Scientist: The target is an HTH domain protein: MGSPGRKPTVADEDILAVFRQASDPVLTTQEVSNELEIGHRGTFDRLKKLVEMDDLSMKKVGDTGAVWWYPAALRNKYQS
The starting nanobody, numbered sequentially along its chain, is: QVQLVESGGGSVQAGGSLRLSCAASGSDFDLIIVGWFRQAPGKEREGVAALVVEGGPPYYADSVKGRFTVSLDNAKNTVYLQMNSLKPEDTALYYCAATVVYPDGSRVSSGFGYWGQGTQVTVSA

Here is the predicted structure of the unmutated complex.
């Protein structure tokens, strides 16, 4: 009758953990997508939301691309 | 290809100051993140300071906070590290490093993709 329950989604914290664990300080949408097993479009939408919440930052590249970074993860690279 | 060239290293007595420069040159790139790193003999390389070009407060290692200031002249693609109140423990080879992006979206994806050759800072007691 009704739809089955939704599978657990990737949490925002799982996305931020990708940036914390990455050796690169800046990631493309595809690089993040590869770590989360979410499609490129779904990853882009989630990353944009995190930018709107001031958790991530981004820069558009060309007409269709973007790069992203997590300022708090950069802070961790410079603390003892 | 981006090239980073450090300058401004040298010898100074404890309590003194030095200003390091890192000039980024090459064709058609945007700097995204620039950092300063240092490595003393027998030690692992450590991060000292970093700056996101788009804005926000710089990042500093606790050991240098309050003594070092990182800044950028975006028109010159040059990053500075002002080092005040230097201590013998600050003696190291100092590197600048950068993450850049090219107009086609390409970048080097192996940590900070571009590194300078290093400039020596020696602080005498």
């Amino acid at each position: 009758m009704g739809s089955p329950g939704r599978k657990p989604t990737v949490a925002d914290e799982d996305i931020l953990a990708v940036f914390r664990q990455a050796s690169d300080p800046v990631l493309t949408t595809q690089e993040v997508s590869n770590e989360l097993e979410i499609g490129h479009r779904g990853t882009f939408d989630r990353l944009k939301k995190l930018v709107e919440m001031d958790d991530l930052s981004m820069k558009k590249v060309g007409d269709t691309g973007a790069v992203w970074w997590y300022p708090a993860a950069l802070r961790n690279k410079y603390q003892s | 290809q981006v090239q980073l060239v450090e300058s401004g290293g040298g010898s100074v007595q404890a309590g003194g100051s030095l200003r390091l420069s890192c000039a980024a040159s090459g064709s058609d790139f945007d700097l995204i993140i620039v950092g300063w790193f240092r490595q003393a003999p027998g030690k692992e390389r450590e991060g000292v300071a970093a700056l996101v070009v788009e804005g926000g407060p710089p990042y500093y290692a606790d050991s240098v906070k309050g003594r070092f200031t990182v800044s950028l002249d975006n028109a010159k693609n040059t990053v500075y590290l002002q080092m005040n109140s230097l201590k013998p423990e600050d003696t190291a080879l100092y590197y600048c490093a950068a993450t850049v992006v090219y107009p086609d979206g390409s970048r080097v994806s192996s940590g900070f993709g571009y590194w300078g050759q290093g400039t020596q800072v020696t602080v005498s007691a």
All structures and effects on binding here are computed rather than measured.

What impact does Y59E have on binding strength?

Colleague: Predicted binding decreases. Tyr59 in the binder's CDR2 lies against target Pro71, Leu74, Arg75 and Tyr78 and hydrogen-bonds to the Pro71 backbone. Glutamate yields no reliable pose, probably because a short, charged side chain cannot cover this helix as the ring does.

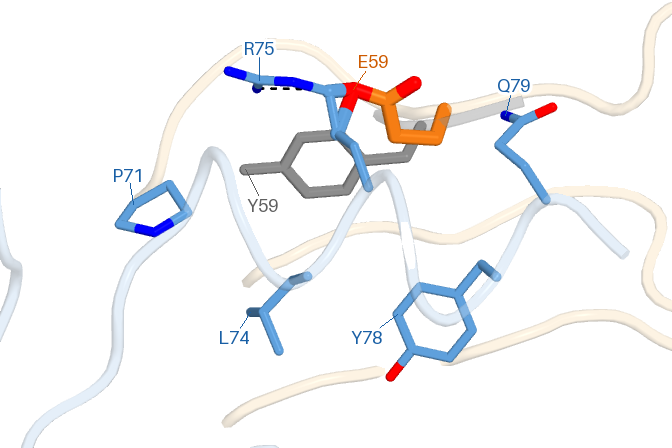
Y59E near target Pro71, Leu74, Arg75 and Tyr78, with the old side chain gray, the new one orange and target residues blue. Dashes in these pictures mark polar contacts in a single prediction; the text counts only contacts that most of the models share.

Scientist: Is S109A favourable or unfavourable?

Colleague: Neither; it looks neutral in the prediction. Ser109 in CDR3 only grazes target Asp24 and Glu31, so although alanine makes no lasting contact, little seems lost. Serine stays.

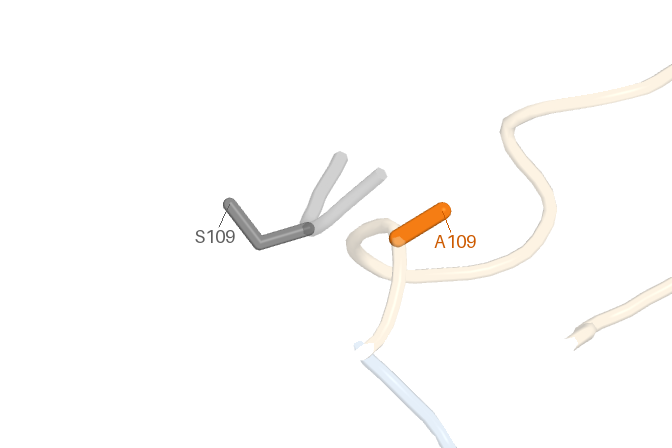
S109A, with the old binder laid onto the new pose.

Scientist: Would D30H help or hurt the interaction?

Colleague: Neither, as modelled. Histidine gives up the salt bridge from CDR1's Asp30 to target Lys59 but still rests against that lysine, suggesting this charge pair is dispensable. The parent sequence is unchanged.

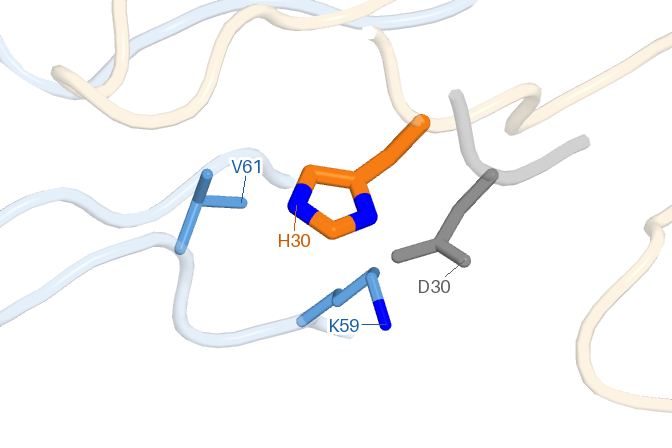
D30H near target Lys59 and Val61.

Scientist: What would you expect G111Q to do, if anything?

Colleague: Probably nothing to predicted binding. The backbone hydrogen bond from binder Gly111 to target Asp24 gives way to light contact with target Ser23 and Asp24. Glycine is retained.

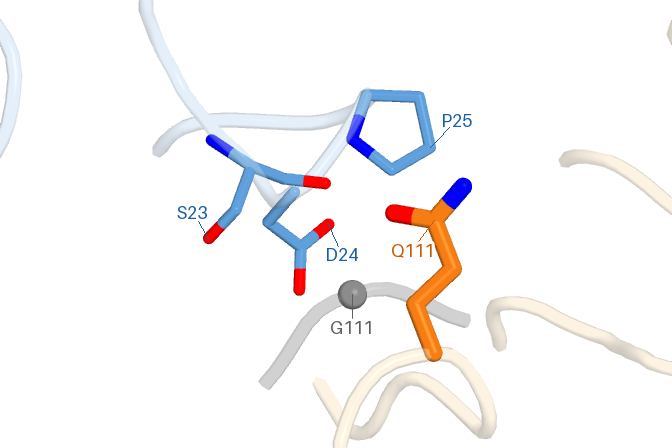
G111Q near target Ser23, Asp24 and Pro25.

Scientist: How does T99L affect binding strength?

Colleague: It is predicted to fall. Thr99 in CDR3 sits against target Val26, and with leucine the complex has no convincing arrangement. The larger side chain may not fit.

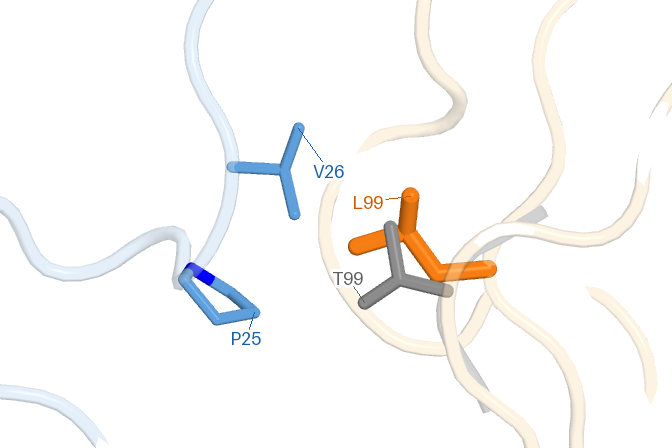
T99L near target Pro25 and Val26.

Scientist: Is R107K favourable or unfavourable for binding?

Colleague: Favourable in the prediction, and it joins the parent sequence. Lysine keeps this CDR3 position's salt bridges to target Asp24 and Glu31 and its hydrogen bond to the target's Val26 backbone, while its packing shifts from Val26 to Leu27 and Thr28. Binder Ser109 gains a hydrogen bond to target Glu31, and binder Asp30 loses its salt bridge. The smaller cation may settle more neatly between the acids.

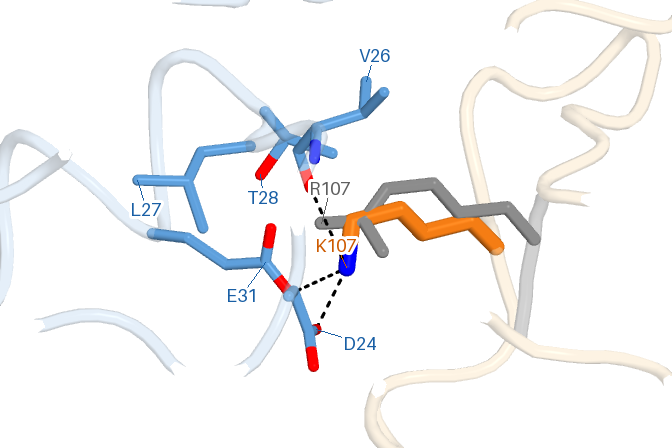
R107K near target Asp24, Val26, Leu27, Thr28 and Glu31.

Scientist: Does Y102A help or hurt that parent sequence?

Colleague: It hurts modelled binding. Tyr102 in CDR3 only brushes target Val61, yet alanine loses more than that touch: binder Tyr59, Lys107 and Ser109 lose contacts with target Tyr78, Leu27 and Glu31, respectively. The ring may support the loop's shape.

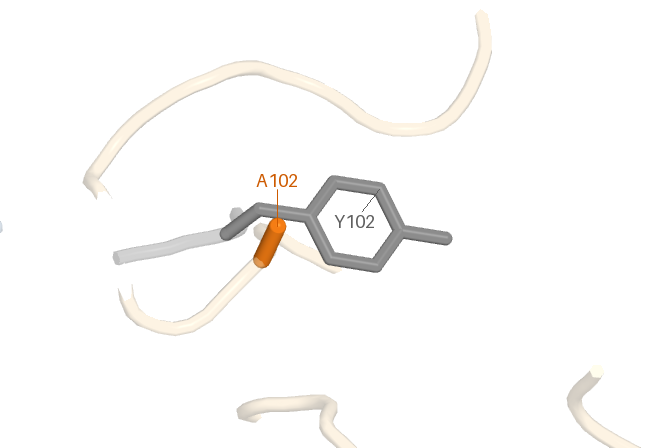
Close-up of Y102A.

Scientist: What should V101E do to binding?

Colleague: It is expected to weaken it greatly. Val101 in CDR3 nestles against target Val61 and Val67, and glutamate leaves no credible pose. Burying a charge against those hydrophobic side chains is probably costly.

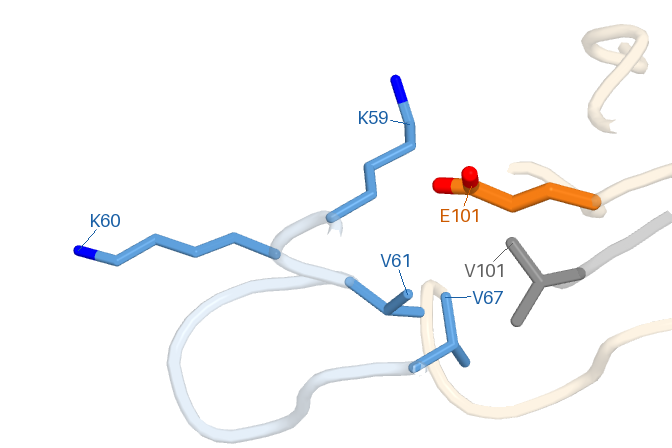
V101E near target Lys59, Val61 and Val67.

Scientist: What is the impact of G105V?

Colleague: Computed binding drops sharply. Binder Gly105 skims target Thr28 and Val61, and the valine variant cannot be placed with confidence. CDR3 may need glycine's small size or backbone freedom here.

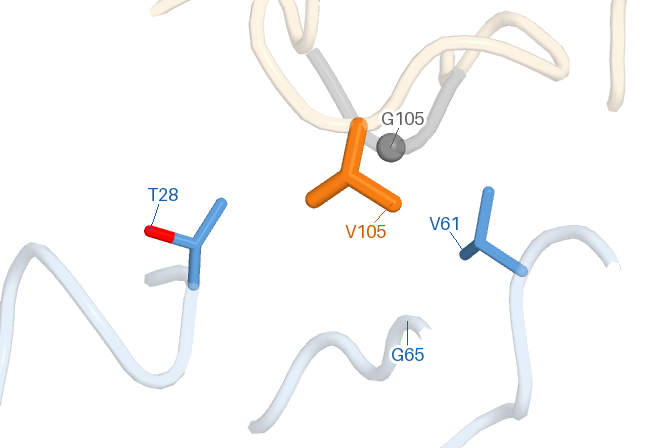
G105V near target Thr28, Val61 and Gly65.

Scientist: Would I32K be favourable or unfavourable?

Colleague: Strongly unfavourable, by prediction. Ile32 in CDR1 fits against target Val26, Lys59, Val67 and Trp69. Lysine gives no dependable pose, plausibly because it brings positive charge into a largely hydrophobic patch beside another lysine.

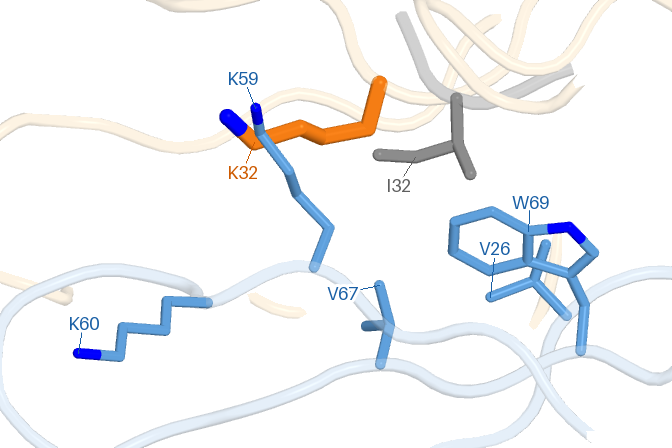
I32K near target Val26, Lys59, Val67 and Trp69.

Scientist: Would P103L help or hurt?

Colleague: It is predicted to hurt badly. Binder Pro103 has only glancing contact with target Val61 and Gly62, yet leucine leaves the binding arrangement uncertain. Proline's likely contribution is shaping CDR3.

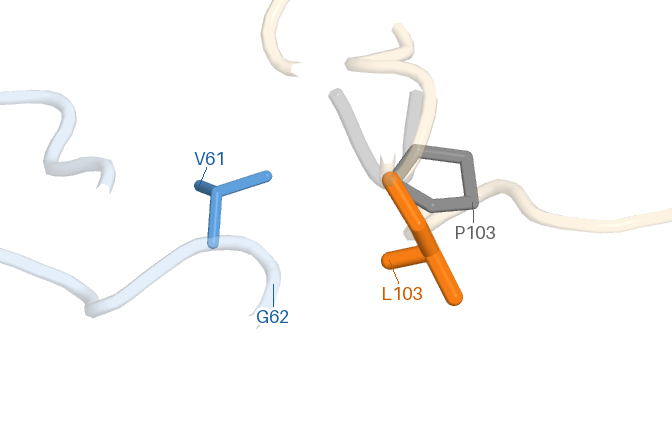
P103L near target Val61 and Gly62.

Scientist: What do you expect from T99N?

Colleague: Weaker predicted binding. Asparagine loses threonine's contact with target Val26, while binder Ile32 stops packing against target Lys59 and Trp69, and binder Glu54 against that lysine. The more polar amide seems a poor substitute for threonine's shape.

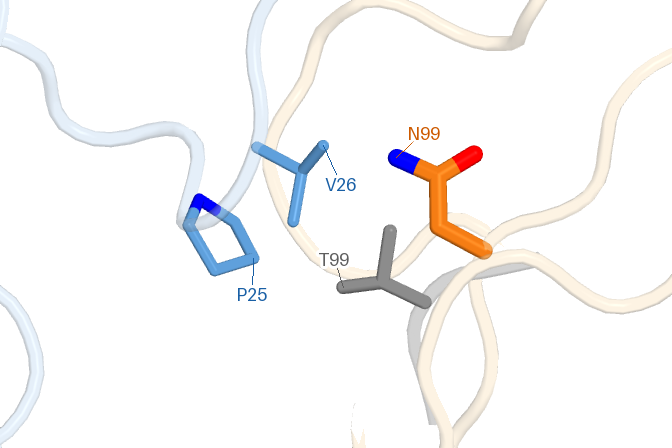
T99N near target Pro25 and Val26.

Scientist: How does V101A change binding strength?

Colleague: It decreases in the model. Alanine reaches target Val61 but no longer Val67. Binder Glu54 also loses packing, and binder Lys107 its salt bridge to target Asp24. A methyl group appears too small for this patch.

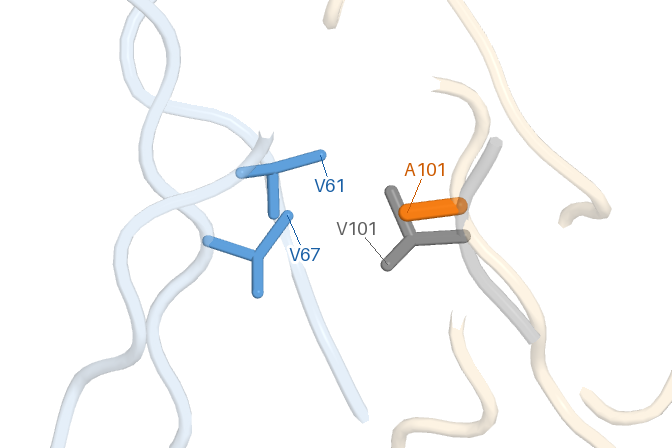
V101A near target Val61 and Val67.

Scientist: Is S109P a favourable or unfavourable mutation?

Colleague: Unfavourable, as computed. Proline removes the hydrogen bond to target Glu31, and binder Val101 loses target Val67, although binder Asp30 regains its salt bridge. Alanine's neutral round predates that hydrogen bond, so either the missing hydroxyl or proline's backbone constraint could be responsible.

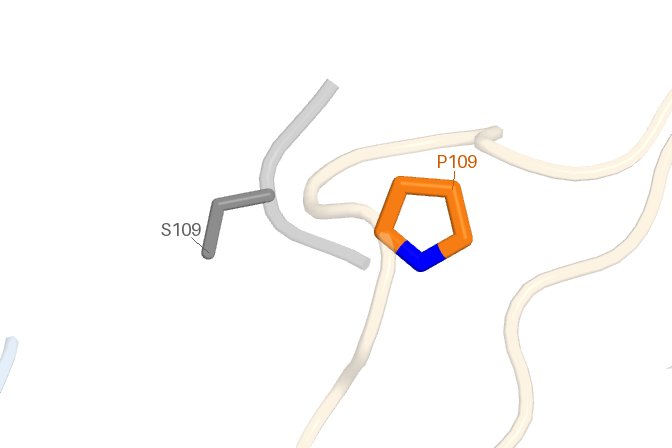
S109P, with the old binder laid onto the new pose.

Scientist: Does P103I help or hurt the interaction?

Colleague: It hurts in the prediction, though less than leucine. Isoleucine keeps only the faint touch on target Gly62. Binder Ser109 loses its bond to target Glu31, while binder Asp30 recovers its salt bridge. Again, hydrophobic bulk seems unable to replace proline's geometry.

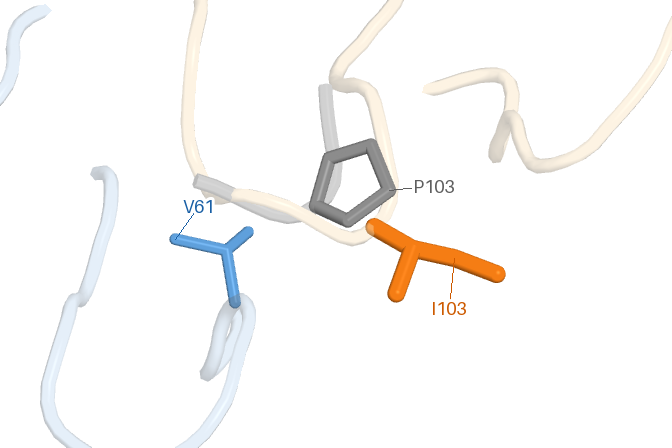
P103I near target Val61.

Scientist: What would S110P do to binding, if anything?

Colleague: It is expected to strengthen it greatly, and it enters the parent sequence. Serine here only grazes target Asp24, and proline just brushes Ser23 and Asp24. However, neighbouring binder Ser109 gains a hydrogen bond to target Asp24, while binder Ile32 loses target Trp69. Proline may hold CDR3 in a shape that suits the acidic patch.

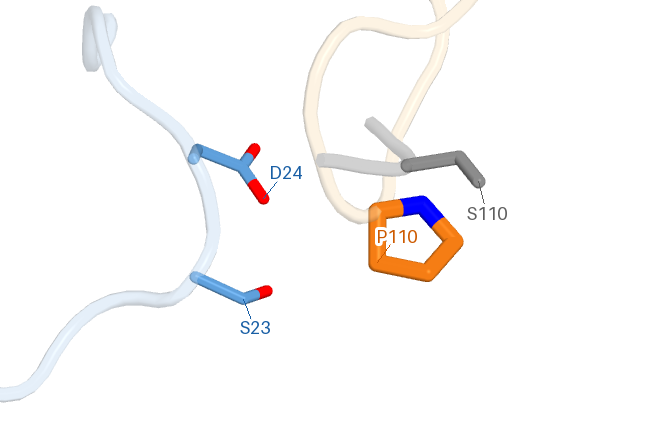
S110P near target Ser23 and Asp24.

Scientist: What impact does T99I have?

Colleague: Predicted binding falls steeply. Isoleucine presses against target Pro25 and Val26, which threonine now touches only lightly. Binder Ile32 trades target Val67 for Trp69, binder Ile33 gains target Leu74, and binder Lys107 loses target Thr28. These contacts do not explain so large a drop.

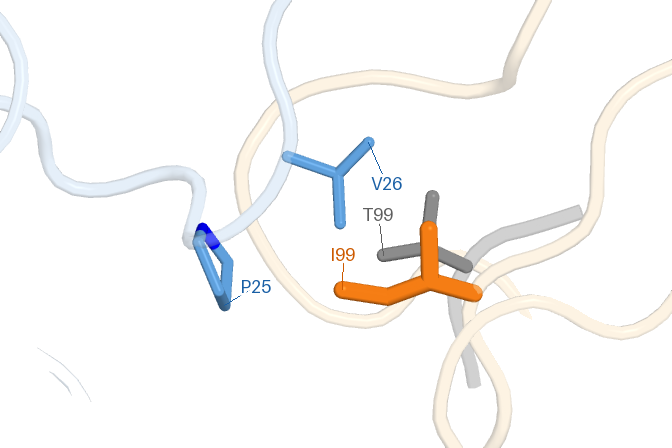
T99I near target Pro25 and Val26.

Scientist: Is V101M favourable or unfavourable?

Colleague: Neither; it is modelled as neutral, so valine stays. Methionine preserves packing against target Val61 and Val67, while binder Asp30 and Ile32 shift from target Lys59 to Val61. Taken with alanine and glutamate, this suggests the site needs a hydrophobic side chain that reaches both valines.

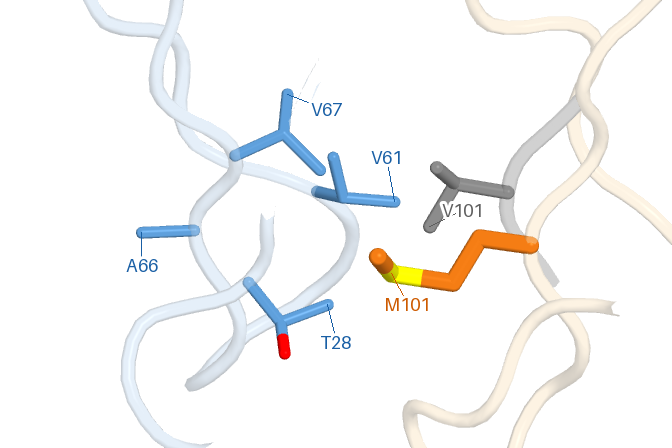
V101M near target Thr28, Val61, Ala66 and Val67.

Scientist: Would P58T help or hurt?

Colleague: It is predicted to hurt. Neither residue at this CDR2 position makes lasting contact with the target, but the interface rearranges. Among other changes, binder Ile32 and Ile33 lose target Val67 and Val26, respectively, while binder Phe37 gains target Tyr78. The effect is probably indirect, through loop shape.

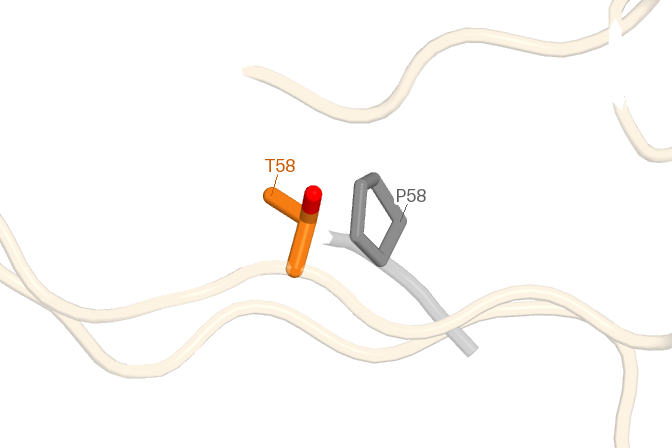
Close-up of P58T.

Scientist: Which design comes out best overall?

Colleague: R107K+S110P, which is predicted to bind far better than the start, with moderate confidence in its interface. Its sequence is: QVQLVESGGGSVQAGGSLRLSCAASGSDFDLIIVGWFRQAPGKEREGVAALVVEGGPPYYADSVKGRFTVSLDNAKNTVYLQMNSLKPEDTALYYCAATVVYPDGSKVSPGFGYWGQGTQVTVSA

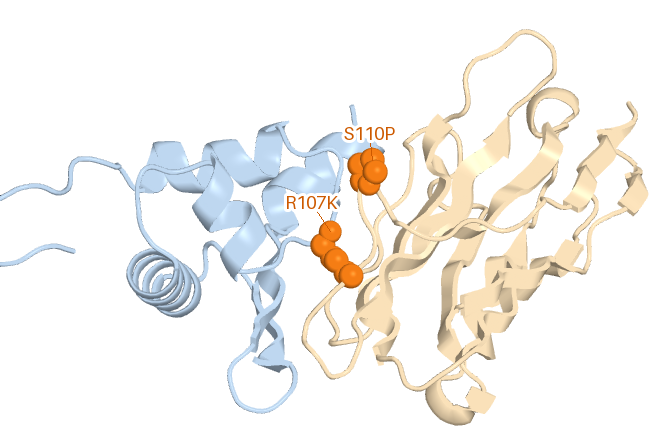
The final complex, with the target pale blue, the binder pale orange and the R107K+S110P side chains as orange spheres.

Scientist: What does this target want from a binder?

Colleague: The predictions favour lysine at binder position 107 and serine at 109 facing target Asp24 and Glu31, with proline at 110. They favour hydrophobic side chains at binder positions 32 and 101 over the patch formed by target Val26, Val61 and Val67, and tyrosine at 59 against the target helix bearing Leu74 and Tyr78.

They disfavour charge at binder positions 32, 59 and 101, shrinking 101, proline at 109, and replacing Thr99 with leucine, isoleucine or asparagine. They also favour keeping binder Pro58, Tyr102, Pro103 and Gly105, which touch the target little or not at all but probably shape the loops that do.